Side-chain swaps in a nanobody directed at a cupin domain

The site on this cupin type-2 domain-containing protein from Actinomycetes posed a problem of mixed chemistry. Aromatic and aliphatic side chains lay among acidic and basic ones, on strands bordered by loops with exposed backbone. A binder of such a surface has to cover nonpolar groups while finding partners for the polar groups that it removes from water.

Target sequence: MSVVVRPVVHGMHGARFESFVAPSRGSAELCAWRTVLESEQIGTAHRVDREEVFLVLTGGPECELDGRRHTLAAGSVVHVPAGSRVRLDNPGSAEATVWVTAPAGLTAVTDSGETITPPWAR

Starting nanobody (VHH) sequence: ELQLVESGGGLVQAGGSLTVSCAASGFTFDNPNDHWSRQAPGKERELVATISAIGRLKYADTVKGRFTISRDNAKNTLYLQMNSLKPEDTAMYYCAREIYLHGPIEYWGQGTQVTVSG

Co-folded model of the target and the binder:
Amino acid sequence: MSVVVRPVVHGMHGARFESFVAPSRGSAELCAWRTVLESEQIGTAHRVDREEVFLVLTGGPECELDGRRHTLAAGSVVHVPAGSRVRLDNPGSAEATVWVTAPAGLTAVTDSGETITPPWAR
Amino acid sequence: ELQLVESGGGLVQAGGSLTVSCAASGFTFDNPNDHWSRQAPGKERELVATISAIGRLKYADTVKGRFTISRDNAKNTLYLQMNSLKPEDTAMYYCAREIYLHGPIEYWGQGTQVTVSG
């Protein structure tokens, strides 16, 4: 389907994550999703084996990228190179929403060495 | 590998109290969000209580004022204190740990049964 109106929702606690483009839905090379960061949400630091692009849709999340912290706003774009260490946080009191585009089939490795294959990238 | 094991379920009279526990072991993730959910027979699993990485608490309206979630980081254990139990609280209770990698990754326990008679 070339126009996606209804995404696949991941997680059991509301529409905090919406997958629009993924191999399981017919893409060959790309996945794309929209994610909600709740107030004061702190992410898990990790490295991905493929590059990512973040676009902030709403709110003021923060990104820690290779040891440097960046305050973002709606319209901010972050390019995360493959192998970079990244963490996405929302320290503010309002929700933030972020669009992410990445290659299909990406994997992530946490600081503890756990390898995770996100279901939304497949 | 992260493992979550619930315990402390059982049979309790309506109006009674019970504490269920969830022991976490294995890989350590930074900044997890933890929660208790429950599933009654024939119903969908529903969120009961959450405790965020920074300690912020949220409760379902159906349990607010009666249930208390807490976490002891030194013991790597999550708790749910349930007071003023009603037959409608009868369910399998599951703990879960969520980490955020630009989307939720959830790890679940096997559950512990709570049965409220009355």

All structures and outcomes were computed, not measured, with each swap judged by how a structure prediction model rated the interface. Each step changed the current lead, meaning the best design up to that point. Residues were numbered sequentially along each chain, not by an antibody scheme, and CDR1 to CDR3 denote the nanobody's binding loops.

1. The first swap evaluated was I to R at position 105, in CDR3, and the variant was predicted to bind far more loosely than the starting design. The isoleucine had rested against a nonpolar patch formed by target I116, P118 and W120. With arginine, the nanobody could not be placed reliably, so there were no new contacts to examine. A charged group was probably a poor match for this patch. The starting design remained the current lead.

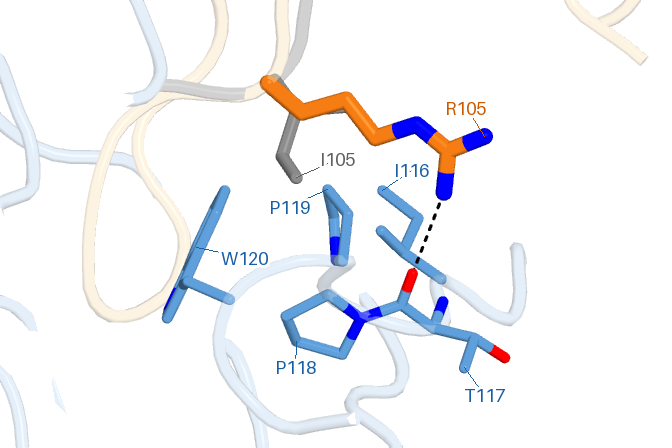
The I to R swap at position 105, with the old side chain in gray, the new one in orange, and target residues, including I116, P118 and W120, in blue. In every panel, a dashed line is a polar contact in that particular model; the description keeps to bonds found in a majority of the models.

2. Swapping P to L at position 104, in CDR3, reduced the predicted affinity. The proline had lain against target F17, whereas the leucine variant gave no dependable model of the complex. Leucine is also nonpolar, so its longer reach may have been the difficulty, although no contacts were available to confirm this. The swap was dropped.

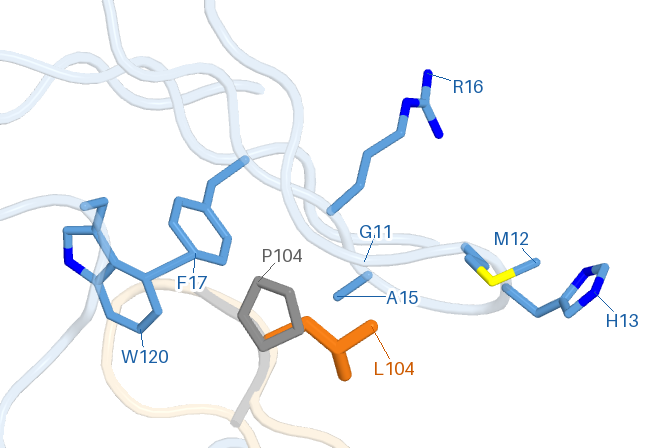
The P to L swap at position 104, shown with target A15, R16, F17 and W120.

3. For D to V at position 30, in CDR1, the computed effect on binding was unfavorable. The aspartate had formed a backbone hydrogen bond to target T44, while lying near the like charge of target D111. Valine removed that possible repulsion but only grazed T44. Binder T28 also lost its backbone hydrogen bond to target S112, although binder F29 gained contact with target I116. The loop's backbone bonds apparently mattered more than relief of the charge, and aspartate was retained.

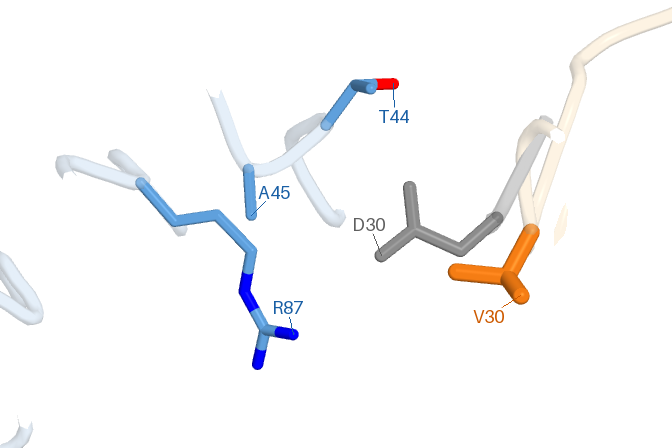
The D to V swap at position 30, shown with target T44, A45 and R87.

4. In the variant with H to S at position 102, in CDR3, the modelled interaction was strengthened. The histidine had hydrogen-bonded to target H46 and pressed against target H46, F54 and V86. Serine kept the backbone hydrogen bond to target W33 and the contact with F54, and formed a new hydrogen bond to target E52. A small polar side chain seemed to fit this pocket more easily than a ring. Although a salt bridge between binder K58 and target E38 disappeared, the variant became the current lead.

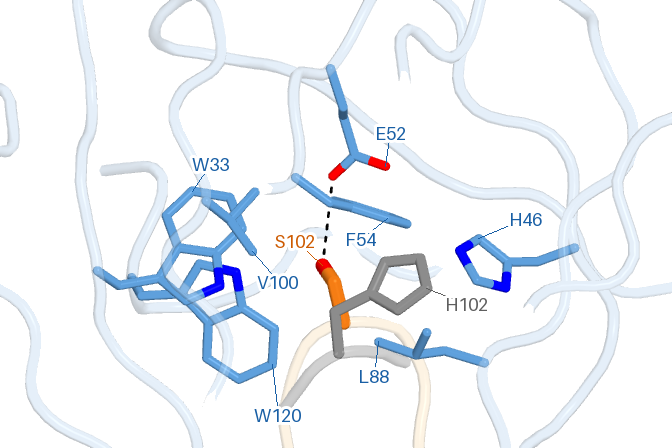
The H to S swap at position 102, shown with target W33, H46, E52 and F54.

5. This step evaluated S to D at position 102, and the variant was predicted to bind about as tightly as the current lead. Aspartate kept the backbone bond to target W33, touched target W33 and F54, and hydrogen-bonded to target H46. It also replaced serine's hydrogen bond to target E52 with a close approach of like charges. Elsewhere, binder H35 met target M12, and binder Y100 lost its packing against target T35. These gains and losses may have cancelled, and serine stayed.

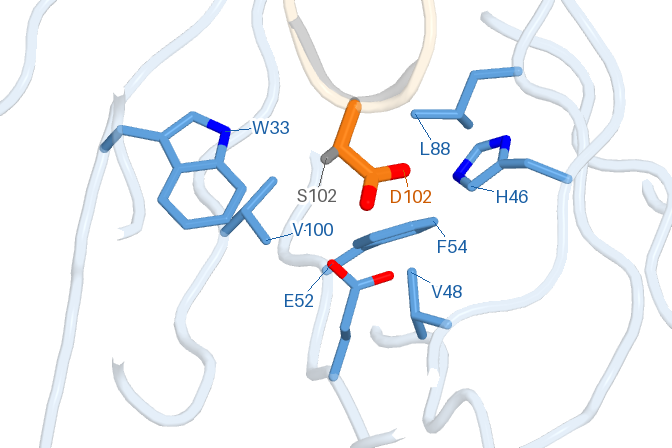
The S to D swap at position 102, shown with target W33, H46, E52 and F54.

6. The swap of P to V at position 104 was roughly neutral for predicted affinity. In the current lead, proline touched target A15, F17 and W120, while valine touched target R16 and F17. Among other shifts, binder N33 gained a hydrogen bond to target Q41, and binder Y100 lost one to target T35. Together with step 2, this suggested that a compact side chain suited the position, although leucine had been tested in an earlier lead. Proline was kept.

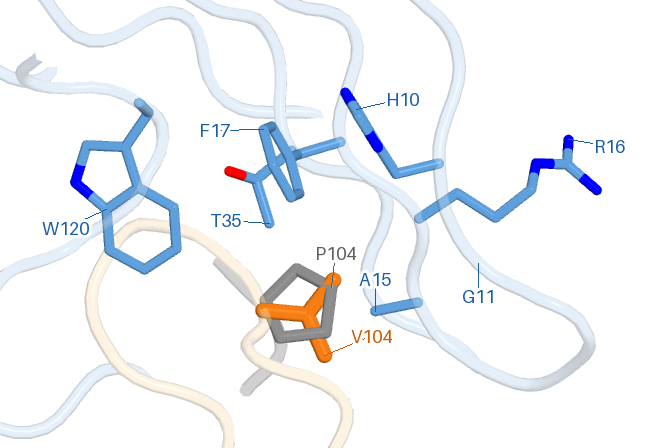
The P to V swap at position 104, shown with target A15, R16, F17 and W120.

7. The predicted effect of A to T at position 53, in CDR2, was favorable. Alanine had made no consistent contact with the target. Threonine lay against target I42 and hydrogen-bonded to its backbone, a pairing that plausibly used both its methyl and its hydroxyl group. Binder I99 also gained contact with target T44, while binder H35 parted from target H13 and binder Y100 from target T35. The swap was carried forward alongside serine 102.

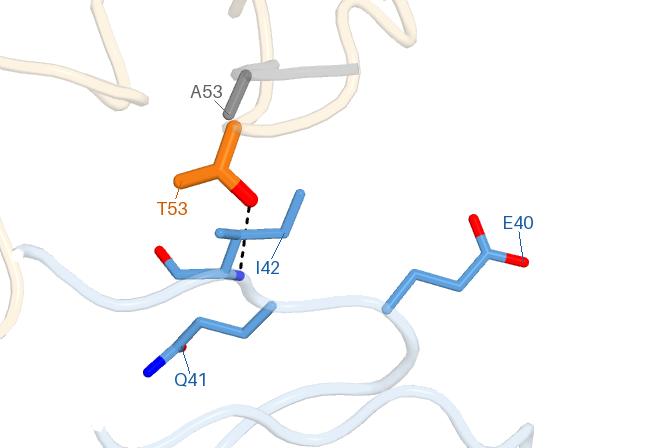
The A to T swap at position 53, shown with target E40, Q41 and I42.

8. With S to T at position 102, the computed interaction was essentially preserved. Threonine retained the backbone bond to target W33 and the contact with target F54. It gave up serine's hydrogen bond to target E52 and contact with target V100, but gained packing and a further hydrogen bond with W33. The pocket thus appeared to accept small polar residues with differing hydrogen-bond partners. The current lead was unchanged.

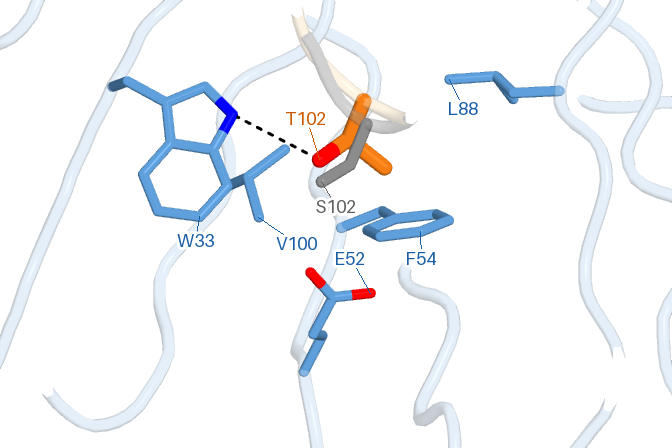
The S to T swap at position 102, shown with target W33, E52, F54 and V100.

9. Under evaluation next was G to E at position 103, in CDR3, which gave a far looser predicted binder than the current lead. Glycine had only brushed target F17, W33, T35 and W120. Glutamate pushed against the rings of F17, W33 and W120 and brought its charge near target E52. Binder E98 gained a salt bridge to target R16, but binder T53 and I99 lost their packing against target I42 and T44, respectively. Crowding a carboxylate among aromatic rings and beside another acid was the likely cost, and glycine was retained.

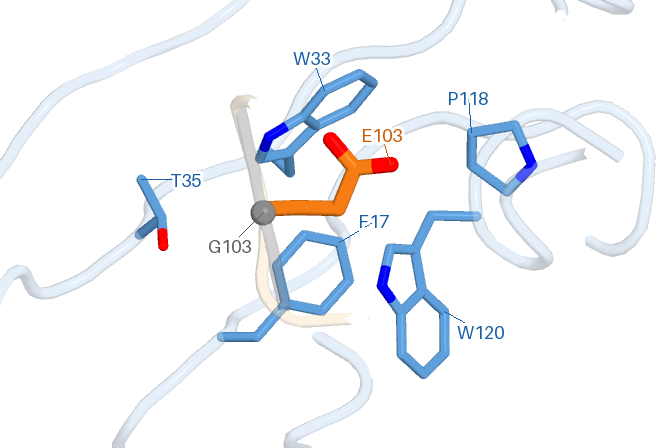
The G to E swap at position 103, shown with target F17, W33, T35 and W120.

10. Swapping E to V at position 98, in CDR3, enhanced the predicted affinity. Glutamate had touched and hydrogen-bonded to target H13, whereas valine settled against target A15. Nearby, binder Y100 gained a hydrogen bond to the backbone of target G14, binder L101 reached target W120, and binder P104 met target A15. A short nonpolar residue may have let the whole loop seat more closely. This variant, which also carried threonine 53 and serine 102, became the current lead.

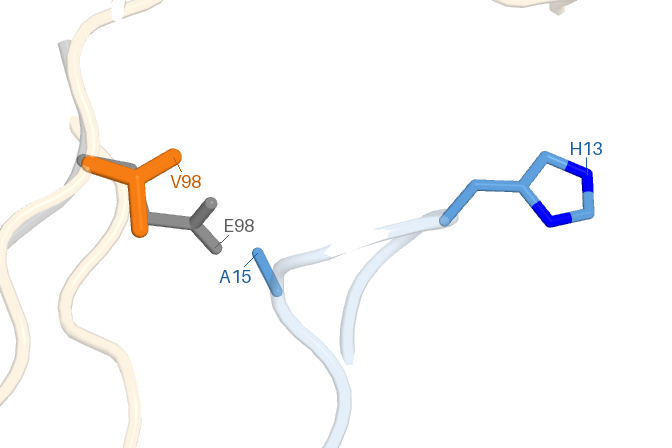
The E to V swap at position 98, shown with target H13 and A15.

11. For E to V at position 106, in CDR3, the computed effect on binding was negligible. Glutamate had hydrogen-bonded to the backbone of target M12 and rested on target A15, while valine made only glancing contact with A15. The contacts did not explain why losing that bond cost so little. The swap was not adopted.

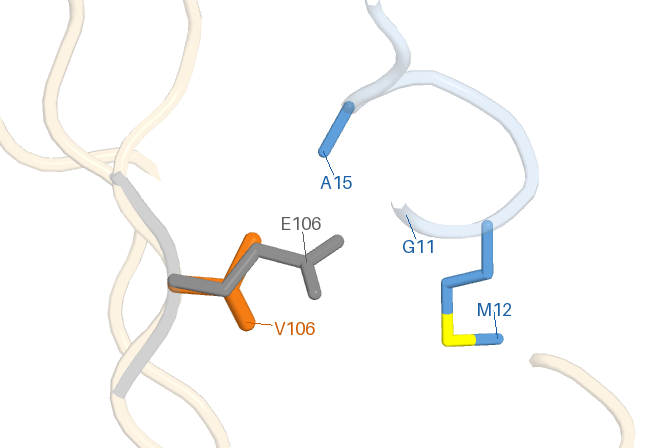
The E to V swap at position 106, shown with target G11, M12 and A15.

12. In the variant with S to Y at position 102, the modelled interaction was greatly weakened. Tyrosine touched target H46, E52, F54, V86, L88 and V100 and still hydrogen-bonded to E52, but the backbone bond to target W33 was lost. Binder V98 and P104 also left target A15, and binder Y100 lost its bond to target G14. The large ring probably filled the pocket at the price of displacing the loop, consistent with the earlier advantage of serine over histidine. Serine stayed.

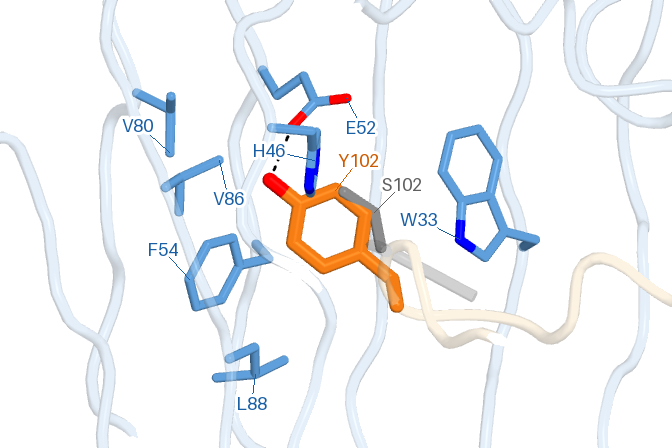
The S to Y swap at position 102, shown with target W33, H46, E52, F54, V86 and L88.

13. When I to E at position 105 was evaluated, the resulting nanobody was predicted to bind far more loosely than the current lead. Isoleucine had covered target I116, P118, P119 and W120, of which glutamate kept only I116 and P119. Despite some new packing elsewhere, CDR1 lost its backbone bonds to target S112 and T44, and binder F29 left target E114. Since both charges had now fared badly here, the patch most likely required a nonpolar partner. Isoleucine was retained.

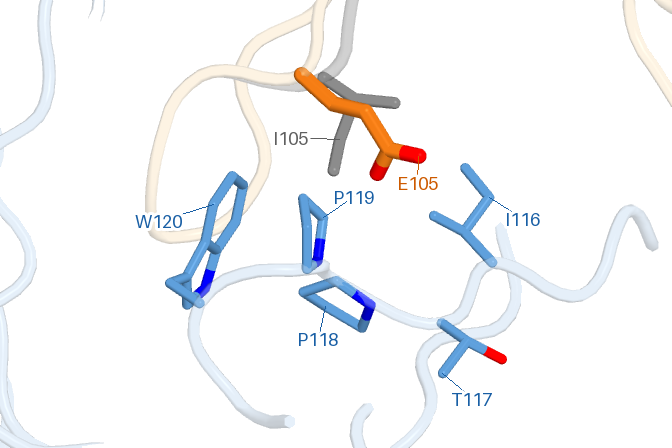
The I to E swap at position 105, shown with target I116, P118, P119 and W120.

14. The swap of L to H at position 101, in CDR3, sharply reduced the predicted affinity. Leucine had nestled among target T44, H46, I116 and W120. No trustworthy arrangement of the complex emerged for histidine, leaving the cause uncertain. Its flat, polar ring may have been unable to fill a space suited to a branched hydrocarbon. The swap was discarded.

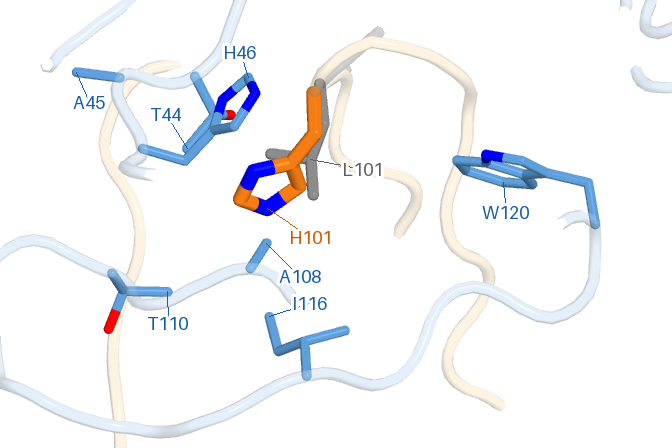
The L to H swap at position 101, shown with target T44, H46, I116 and W120.

15. The predicted effect of F to H at position 27, in CDR1, was close to null. Phenylalanine had lain along target S112, G113 and E114. Histidine stayed against G113 and E114 and hydrogen-bonded to the backbone of S112. Elsewhere, binder L47 met target H13, while binder Y100 lost its bond to target G14 and binder S102 its contact with target F54. This polar loop of the target seemed to accept either ring, and phenylalanine was kept.

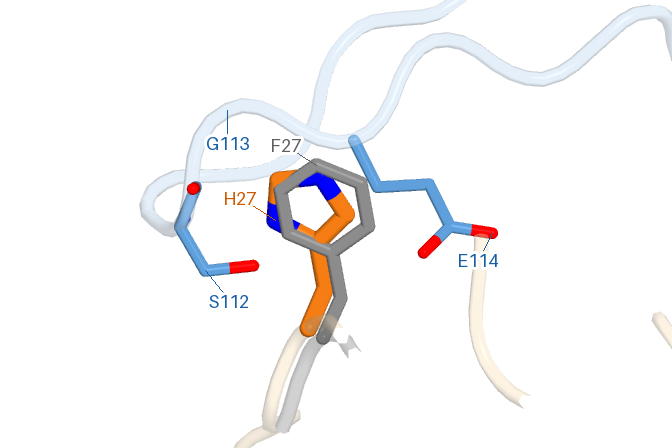
The F to H swap at position 27, shown with target S112, G113 and E114.

16. With D to E at position 30, the computed interaction was largely preserved. Glutamate kept the backbone bond to target T44, leaned on that residue and added a hydrogen bond to the backbone of target A45. It also approached the like charge of target D111, which may have offset those gains. Its advantage over valine in step 3 could reflect the intact backbone bond. Aspartate was retained.

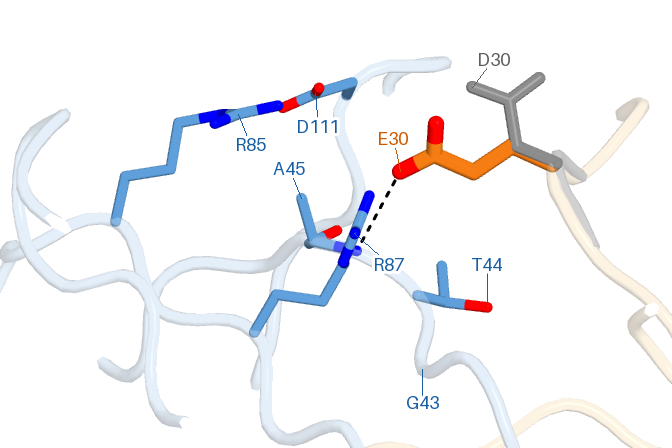
The D to E swap at position 30, shown with target T44, A45 and D111.

The best design overall combined A to T at position 53, E to V at position 98 and H to S at position 102. It was predicted to bind far better than the starting nanobody, and its interface was modelled with confidence.

Final sequence: ELQLVESGGGLVQAGGSLTVSCAASGFTFDNPNDHWSRQAPGKERELVATISTIGRLKYADTVKGRFTISRDNAKNTLYLQMNSLKPEDTAMYYCARVIYLSGPIEYWGQGTQVTVSG

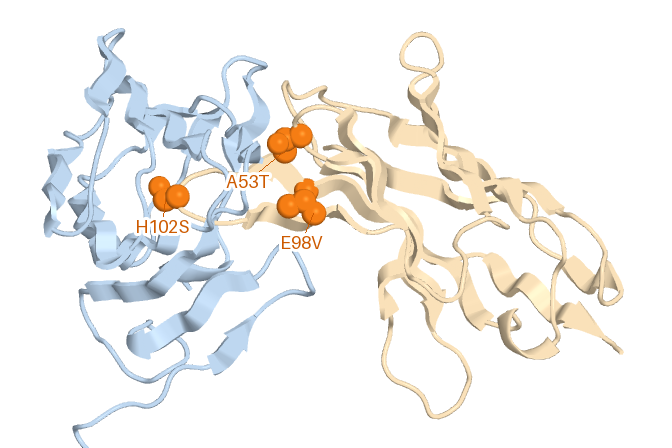
The whole final complex, with the target in pale blue, the binder in pale orange, and the side chains that differ from the start as orange spheres.

Taken together, the predictions favored an interface carried mainly by CDR3. They preferred aliphatic side chains at binder positions 101 and 105, against target I116 and W120, and valine over glutamate at position 98, against target A15. Position 102 was best served by a small polar residue that kept the backbone bond to target W33, with serine, threonine and aspartate about equal. Glycine suited position 103, and a compact proline or valine suited position 104. Outside CDR3, the predictions favored threonine at position 53 against target I42, and an acidic residue at position 30 that preserved the backbone bond to target T44. Positions 27 and 106 tolerated the swaps tried.

The predictions argued against charge at position 105, glutamate at 103, histidine at 101, bulky rings at 102, leucine at 104 and valine at 30. They generally favored side chains that fitted the available space and left the loops' backbone hydrogen bonds intact over those that simply touched more of the target.